Target, dTDP-4-amino-4,6-dideoxy-D-galactose acyltransferase from Pasteurellaceae: MAKCGFELISNQWESEFFGQRIAKLQFLPAQTALSPEFNKLEFNQGSAVWHDFDLVQCKLHADQLSQIHQLQSLGFEFVEGELDFCLSLNQGMQSDSGFSIAAIDDIEQLEAIFSSAFLSSRFRQPWFSAEQNSRFYRTWIRKAVLAQFDDLCLLLKNQHNEIQGAISLRAIDSAQARVGLLAVAEHARGRGIAKQLLQSAVNWCLQQQKQQLWIATQANNRQAINLYQKQARLEQISYWFYHSKKRL

Starting minibinder: MSELERLAEEFRRAYEAGDIEEQKTVRYKIQQAHVRALKTDLALSREHLALLIVARRAIFESEGRDDTEGP

Modelled complex:
Amino acid sequence: MAKCGFELISNQWESEFFGQRIAKLQFLPAQTALSPEFNKLEFNQGSAVWHDFDLVQCKLHADQLSQIHQLQSLGFEFVEGELDFCLSLNQGMQSDSGFSIAAIDDIEQLEAIFSSAFLSSRFRQPWFSAEQNSRFYRTWIRKAVLAQFDDLCLLLKNQHNEIQGAISLRAIDSAQARVGLLAVAEHARGRGIAKQLLQSAVNWCLQQQKQQLWIATQANNRQAINLYQKQARLEQISYWFYHSKKRL
Amino acid sequence: MSELERLAEEFRRAYEAGDIEEQKTVRYKIQQAHVRALKTDLALSREHLALLIVARRAIFESEGRDDTEGP
């Protein structure tokens, strides 16, 4: 069976943020595949490249069956499936309801909401602590409000001015946007808040003349999948795999 | 000079100076101007958003980052 060559690329931001040495594994194109002798030496001798990292991550499209088998033979563990939906936008999707945009004064409440919203994400035990997970998503939603990664954060508040949930967004280009994060506060669940937040994101995108809105979720999130497939097409299925130094 | 023109010039200066922290500060100002324009002038809001796209890409390139390296 033909094996694909690969390289390990340091993930400098994640390594600094999480305080461990993290790399991504990227397969090389088939035309540039390394010799069998190179691949054998890397796999069989525990190359210095592997020793440089505590955690190696790889995301594969679901149809990359050869690469999936190769990761399994290298001792990678399955972490999660990811579904990426694309919502094609048209003006008929505009609603009468406006949207509320988060400001700096909202950050404290948003960080509280997001601190435990994604405990089952790929940033979970045994590879990351609950504190690391919390800090990661608090940082992300804060950056969304400050336009430091995502461009803005939309929110819904109840009659007592309490935030019920939030959705962050970033423009990809003139035609496309992506949802960063979407979470509903624990006290507000079961009331259709996620659907209202998605509608707010659609309204913003239409006002910005976007043609497509992308949103990903975990394959085990049936509620999100049920919500998204009503309006959007599933365009990509991907799998995350990890290789942890401490496994050995 | 319009707010959009002033913000674009502020960002350009921060970029040419290699001042990543000032670039992030100016990007936040552009985001706030974008938000204000959403309420009153959608065409201007779209122009601010176009500037936000440029700013984000420039900051990421200066830091040697892409989306896969985190927020």
């Amino acid at each position: 069976m033909a094996k694909c060559g690969f390289e390990l690329i340091s993930n400098q931001w994640e390594s600094e943020f999480f305080g461990q040495r993290i790399a991504k594994l990227q397969f090389l194109p088939a035309q540039t595949a390394l010799s069998p002798e190179f691949n054998k030496l890397e796999f069989n001798q525990g190359s210095a490249v592997w020793h440089d990292f505590d955690l190696v991550q790889c995301k594969l499209h679901a149809d990359q069956l050869s690469q999936i088998h190769q990761l399994q033979s290298l001792g990678f563990e399955f972490v999660e499936g990811e579904l990426d939906f694309c919502l094609s936008l048209n003006q008929g999707m505009q609603s009468d309801s406006g949207f509320s945009i988060a400001a700096i004064d909202d950050i404290e409440q948003l960080e509280a909401i997001f601190s435990s919203a994604f405990l089952s994400s790929r940033f979970r035990q045994p590879w990351f602590s609950a504190e690391q997970n919390s800090r990661f998503y608090r940082t992300w939603i804060r950056k969304a409000v400050l336009a430091q990664f995502d461009d803005l954060c939309l929110l819904l508040k109840n009659q007592h001015n309490e935030i019920q949930g939030a959705i962050s967004l970033r423009a990809i280009d003139s035609a496309q946007a992506r949802v960063g994060l979407l979470a509903v506060a624990e006290h507000a669940r079961g009331r259709g808040i996620a659907k209202q937040l998605l509608q707010s994101a659609v309204n913003w995108c239409l006002q910005q003349q976007k043609q497509q809105l992308w949103i990903a979720t975990q394959a085990n999130n049936r509620q999100a999948i049920n919500l998204y497939q009503k309006q959007a097409r599933l365009e990509q299925i991907s799998y995350w795999f990890y290789h942890s130094k401490k496994r050995l | 000079m319009s707010e959009l023109e002033r913000l674009a010039e502020e960002f350009r200066r921060a970029y040419e100076a290699g001042d990543i922290e000032e670039q992030k500060t100016v990007r936040y100002k552009i985001q706030q101007a974008h938000v204000r324009a959403l309420k009153t002038d959608l065409a201007l809001s779209r122009e601010h958003l176009a500037l936000l796209i440029v700013a984000r890409r420039a900051i990421f390139e200066s830091e040697g980052r892409d989306d896969t390296e985190g927020p």

All structures and outcomes here come from comparing computed models of the complex, and none is measured.

## Candidate 1

The binder takes leucine in place of Lys24, a helix 2 residue with no consistent target partner. The substitution is predicted to weaken binding greatly. The model can no longer place the binder with confidence, which lost contacts do not explain. The starting design remains the running best.

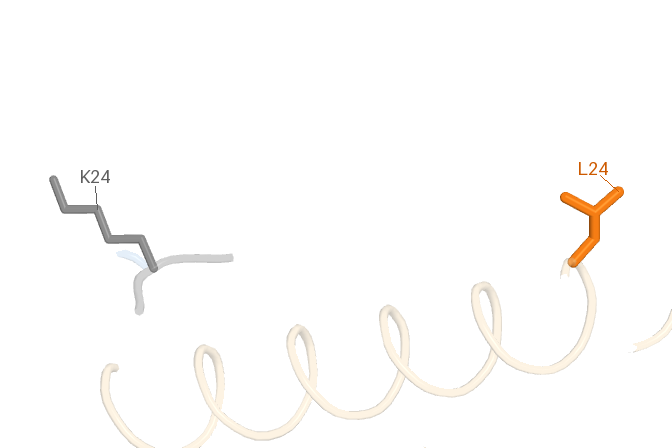
Leucine in place of binder Lys24, overlaid on the earlier pose, with the old side chain gray, the new one orange and no target residue (blue in close-ups) near enough to draw. In every panel, a dashed line is a polar contact in that particular model; a bond that most other predictions lack is treated as absent in the text.

## Candidate 2

Leucine in place of Lys24 is paired with tyrosine in place of His34, a helix 2 residue that grazes the target's Trp204 and Gln208. The model predicts a far weaker interface, and both are dropped. No reliable pose emerges. Since Leu24 does this alone, the result says little about the tyrosine.

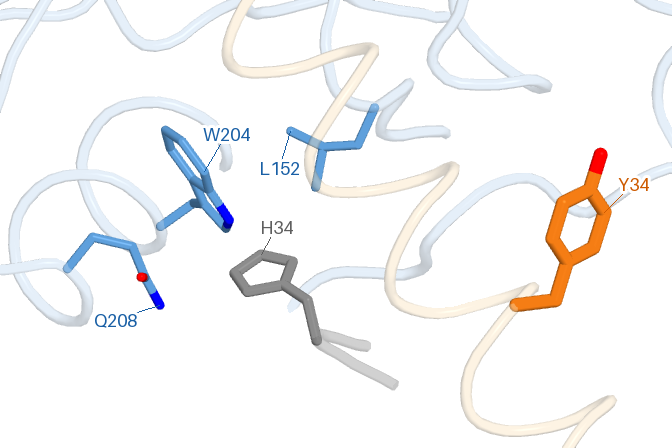
Tyrosine in place of binder His34, overlaid on the earlier pose, near target Leu152, Trp204 and Gln208.

## Candidate 3

The binder's tail takes valine in place of Thr68, which has no lasting hold on the target. The predicted effect on binding is unfavorable, so the running best stands.

Val68 finds no partner either, but the binder moves. Its His34 gains a hydrogen bond to the backbone of target Asp151, while its Arg27 loses those to the backbone of target Ala147 and Gln148. That trade may be the cost, though the contacts do not show why the tail would trigger it.

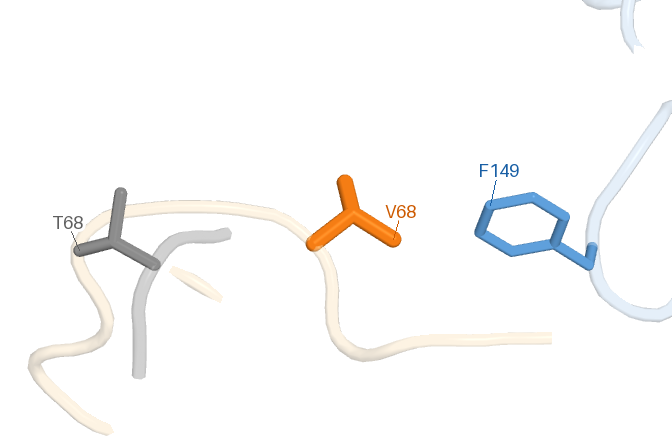
Valine in place of binder Thr68, with the old binder overlaid on the new pose, near target Phe149.

## Candidate 4

Leucine in place of Lys24 now comes with tyrosine in place of Arg46. This helix 3 arginine hydrogen-bonds to the target's Gln207 backbone and Gln209, and rests against Gln208 and Gln209. The mutant looks like a large step backward in the prediction and is set aside. Its placement is uncertain, as with every Leu24 variant so far, so Tyr46 cannot be judged.

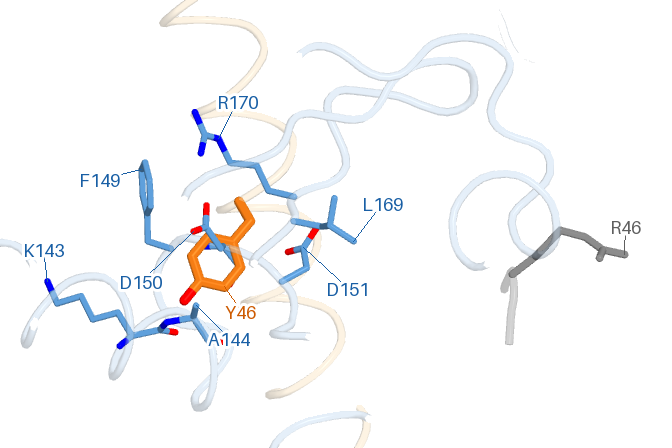
Tyrosine in place of binder Arg46, overlaid on the earlier pose, with target residues including Phe149, Asp151 and Arg170.

## Candidate 5

The only substitution is tyrosine in place of His34, the binder residue that skims target Trp204 and Gln208. It is predicted to strengthen binding greatly and becomes the running best.

Tyr34 hydrogen-bonds to both residues and lies against Gln208. Its longer reach and terminal hydroxyl probably bridge a gap that histidine leaves open. Elsewhere, binder Arg27 trades a backbone hydrogen bond at target Gln148 for one at Asp150, and binder Leu49 and Arg56 settle against target Asp151 and Arg170, respectively. Leu24 evidently masked this benefit in candidate 2.

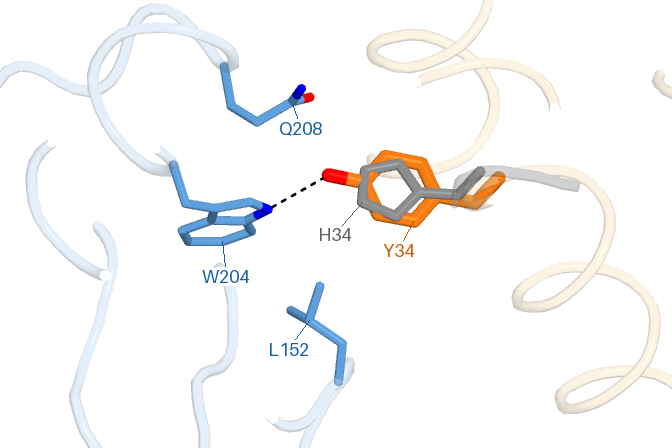
Tyrosine in place of binder His34, beside target Leu152, Trp204 and Gln208.

## Candidate 6

Helix 2 takes lysine in place of Arg27, which forms a salt bridge with target Asp151 and hydrogen bonds to the backbone of Ala147 and Asp150. The model says the interface weakens, so the arginine stays.

Lys27 holds none of these partners. The binder repositions, and its Tyr28 leaves target Ile104 and Leu146. Charge alone seems insufficient: arginine's broad guanidinium group can bridge several acceptors more readily than lysine's single amine.

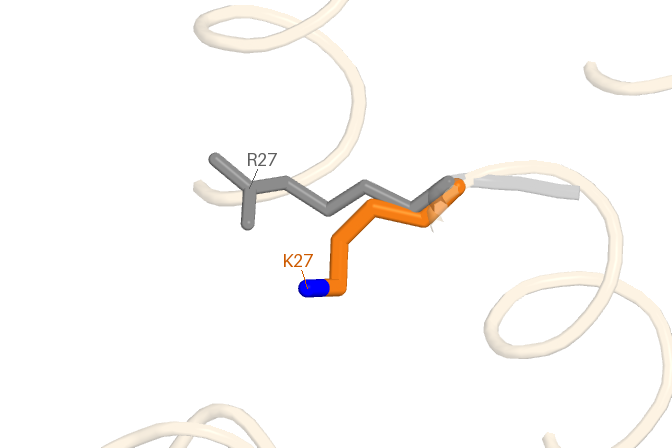
Lysine in place of binder Arg27, with the old binder overlaid on the new pose and no target residue near enough to draw.

## Candidate 7

Helix 3 takes glutamine in place of both Arg46 and Arg56. The first meets target Gln207 through Gln209. The second pairs with target Asp151, hydrogen-bonds to the Ala171 backbone and leans on Phe149 and Arg170. The predicted effect on binding is about neutral, and neither substitution is kept.

Both glutamines make only glancing contact, and binder Arg27 loses its bond to target Asp150, while binder Leu42 gains contact with target Gln207. The contacts do not explain why these losses cost so little.

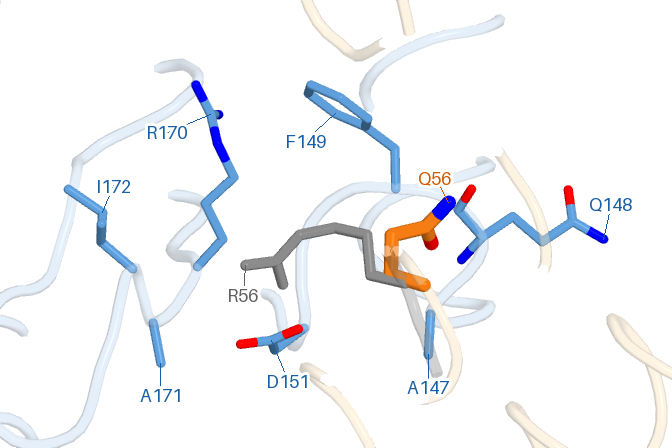
Glutamine in place of binder Arg56, with target residues including Phe149, Asp151, Arg170 and Ala171.

## Candidate 8

The tail takes glutamine in place of Arg65, which lies against target Trp13 and near the similarly charged Lys143. In the model this looks like a wash, and the running best is unchanged. Gln65 keeps the tryptophan contact and removes the charge pairing, so any repulsion there is probably mild.

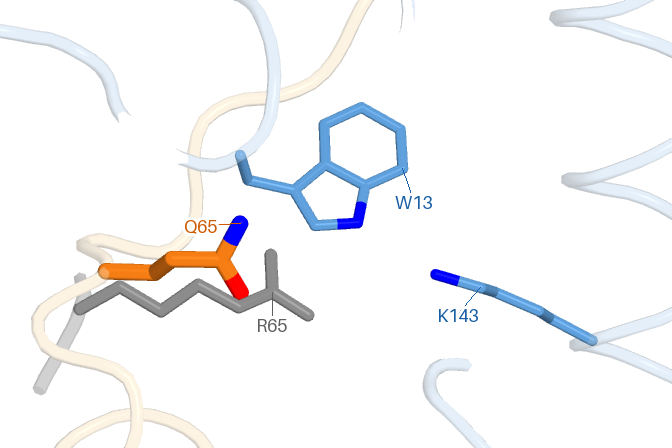
Glutamine in place of binder Arg65, beside target Trp13 and Lys143.

## Candidate 9

Helix 3 takes tyrosine in place of Arg46, the partner of target Gln207 through Gln209, and leucine in place of Glu63, which has no regular target contact. The pair is predicted to strengthen binding and joins Tyr34 in the running best.

Tyr46 preserves the hydrogen bond to the Gln207 backbone and the packing against Gln208 and Gln209. Leu63 stays clear of the target, and binder Leu42 gains contact with Gln207. A rigid ring may suit these flat amide groups, or leucine may steady the helix, but neither substitution can be credited alone.

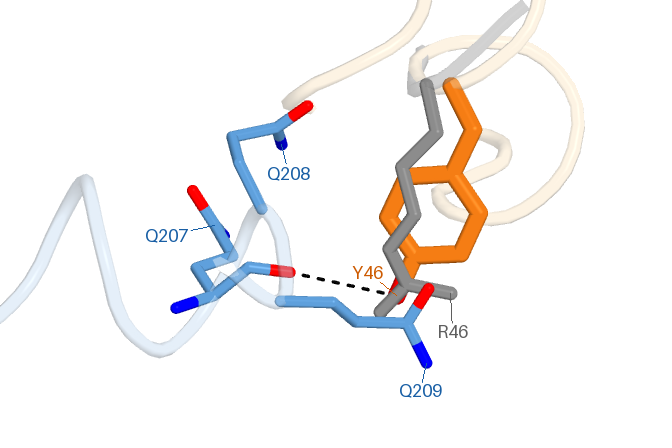
Tyrosine in place of binder Arg46, beside target Gln207, Gln208 and Gln209.

## Candidate 10

The binder takes alanine in place of Val35, which touches target Ile101 from helix 2, and threonine in place of Leu42, which touches target Gln207 from helix 3. The model leaves the interface about as strong as before, and neither is adopted.

Ala35 still reaches Ile101, while Thr42 only brushes Gln207. Binder Leu38 picks up contact with target Trp204 and a backbone hydrogen bond to Gln207, perhaps compensating for the smaller side chains.

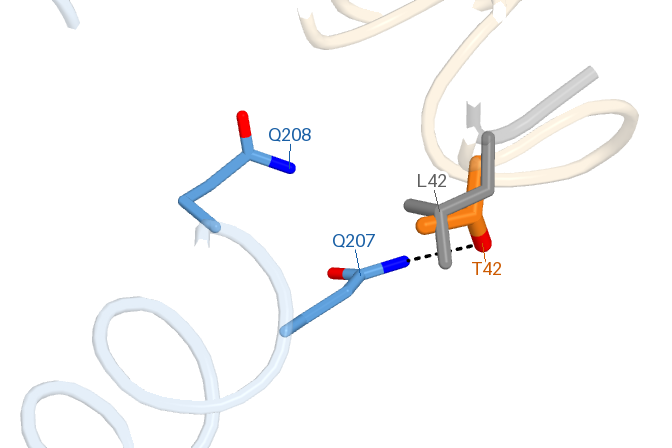
Threonine in place of binder Leu42, near target Gln207 and Gln208.

## Candidate 11

Helix 2 takes arginine in place of Lys24, now just grazing target Gln148, and asparagine in place of Gln31, which sits against target Ala147 and hydrogen-bonds to the Asp151 backbone. The predicted effect on binding is strongly unfavorable, and both are discarded.

The model finds no dependable arrangement. Asparagine may be too short for the backbone bond, but position 24 has already proved sensitive, so either substitution could be responsible.

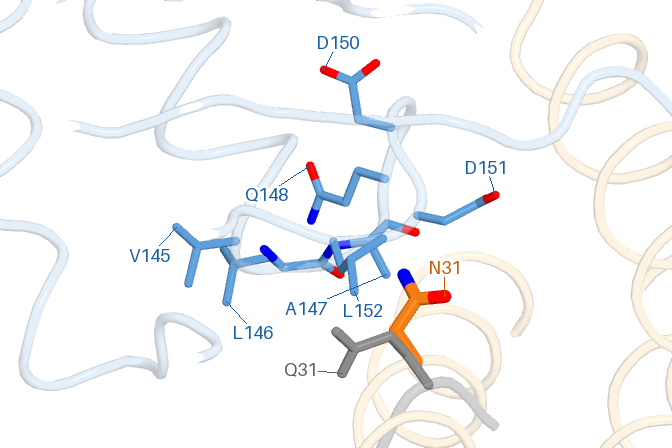
Asparagine in place of binder Gln31, overlaid on the earlier pose, with target residues including Ala147 and Asp151.

## Candidate 12

The binder takes serine in place of Arg56, the helix 3 partner of target Asp151, and leucine in place of Pro71. This terminal proline nestles against target Phe136, Trp140 and Phe149, its backbone hydrogen-bonded to Lys143. The mutant looks like a major setback for predicted binding and is not kept.

Leu71 retains those contacts and adds target Trp13, whereas Ser56 disengages. Binder Arg27 and Leu49 also lose target Asp150 and Asp151, respectively. Serine is the likelier cause, though the pairing leaves that unproven.

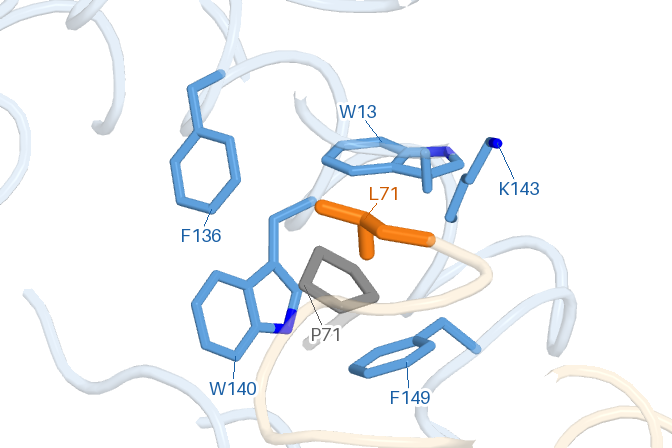
Leucine in place of binder Pro71, among target Trp13, Phe136, Trp140, Lys143 and Phe149.

## Candidate 13

The sole substitution is glutamine in place of Arg56, the binder residue linking target Phe149, Asp151, Arg170 and Ala171. It is predicted to weaken binding greatly, so Arg56 stays.

Gln56 loses its hold, the binder shifts, and its Arg27 and Leu49 give up the same contacts as in candidate 12. Arginine's length and charge appear to anchor this region despite the nearby positive charge of target Arg170. Yet candidate 7 tolerates Gln56 alongside Gln46 and Glu63, so the dependence seems to vary with the rest of the binder.

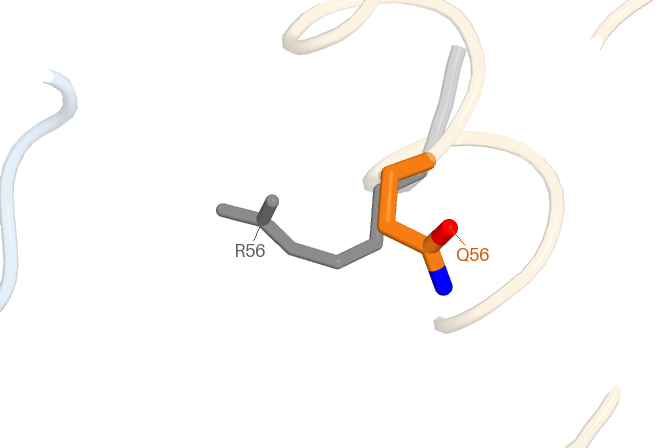
Glutamine in place of binder Arg56, with the old binder overlaid on the new pose and no target residue near enough to draw.

## Candidate 14

Helix 3 takes alanine in place of Ser45, which hydrogen-bonds to target Gln208. The model says the interface holds at about the same strength, and the running best stands. That bond disappears, while binder Ile53 gains contact with target Ile172. The serine may be dispensable because binder Tyr34 also engages Gln208.

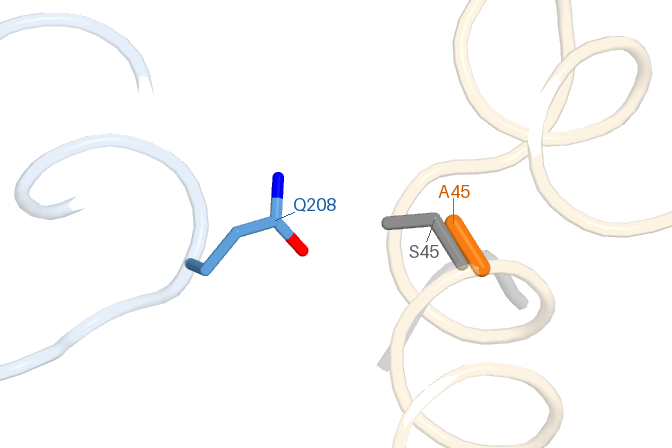
Alanine in place of binder Ser45, near target Gln208.

## Candidate 15

Helix 3 takes isoleucine in place of Leu49, which fits against target Asp151, Ala171, Trp204 and Gln208. The expected effect on binding is roughly neutral, and leucine is retained. Ile49 touches the target only lightly, but binder Ile53 again reaches target Ile172, possibly offsetting the looser fit.

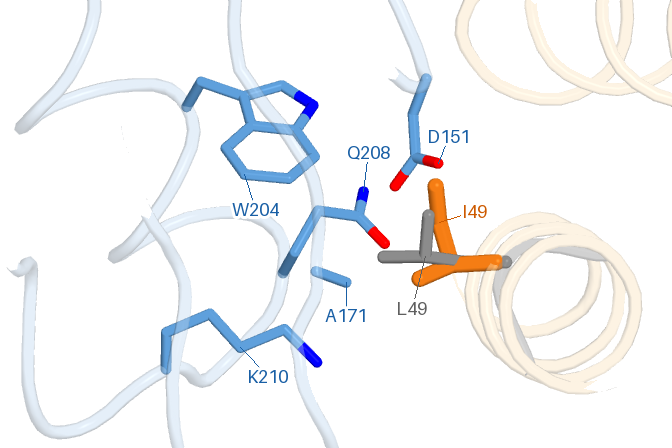
Isoleucine in place of binder Leu49, among target Asp151, Ala171, Trp204, Gln208 and Lys210.

## Candidate 16

The binder takes proline in place of Tyr28, which covers target Ile104 and Leu146 from helix 2, and arginine in place of Gly70, a tail residue grazing target Phe149. In the prediction this looks like a long step backward, and both are rejected.

No trustworthy pose remains. Proline may disrupt the helix as well as removing hydrophobic contact, and arginine may crowd the tail. Their effects cannot be separated.

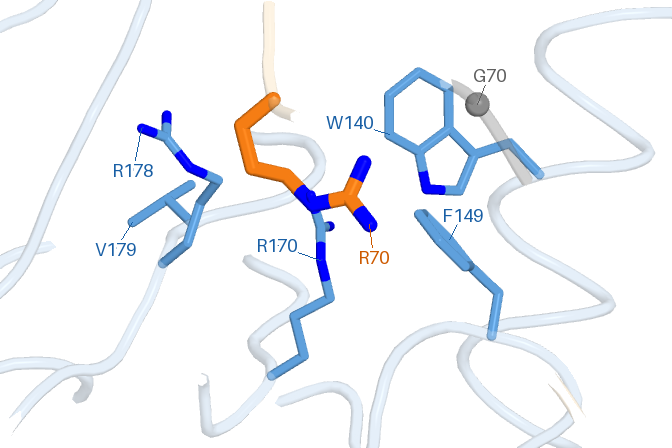
Arginine in place of binder Gly70, overlaid on the earlier pose, with target residues including Trp140, Phe149 and Arg170.

## Overall best

Candidate 9 is the best design, carrying Tyr34, Tyr46 and Leu63. Its interface is modelled confidently, and its predicted binding is far better than the starting design's.

Final sequence: MSELERLAEEFRRAYEAGDIEEQKTVRYKIQQAYVRALKTDLALSYEHLALLIVARRAIFESLGRDDTEGP

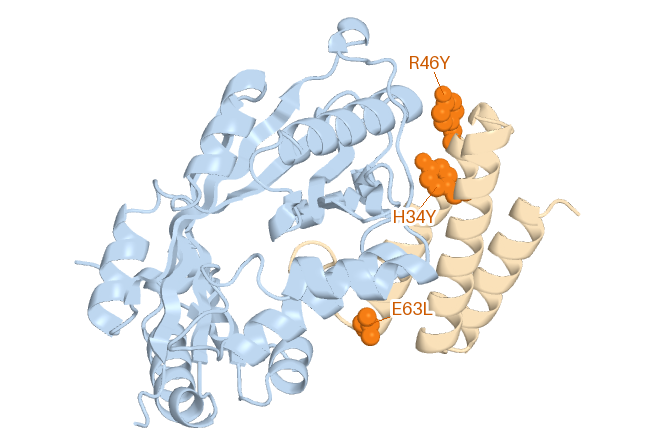
The final complex, with the target pale blue, the binder pale orange and side chains that differ from the start as orange spheres.

## What the target wants

The predictions favor tyrosine at binder position 34, reaching target Trp204 and Gln208 with hydrogen bonds. They also favor arginines at binder positions 27 and 56, each combining a salt bridge to target Asp151 with bonds to the target's backbone. Binder Tyr46, against target Gln207 through Gln209, is favored together with Leu63.

Hydrophobic contacts complete the modelled interface: binder Tyr28 meets target Ile104 and Leu146, binder Leu49 meets target Ala171 and Trp204, and binder Pro71 occupies the aromatic patch around target Trp140. Binder positions 35, 42, 45, 49 and 65 accept the modest substitutions tried, without gain.

The predictions argue against lysine at binder position 27, shorter neutral residues at 56 in the final design, leucine at 24 and valine at 68, even though those last two positions have little direct target contact. Arg24 with Asn31, and Pro28 with Arg70, are disfavored as pairs.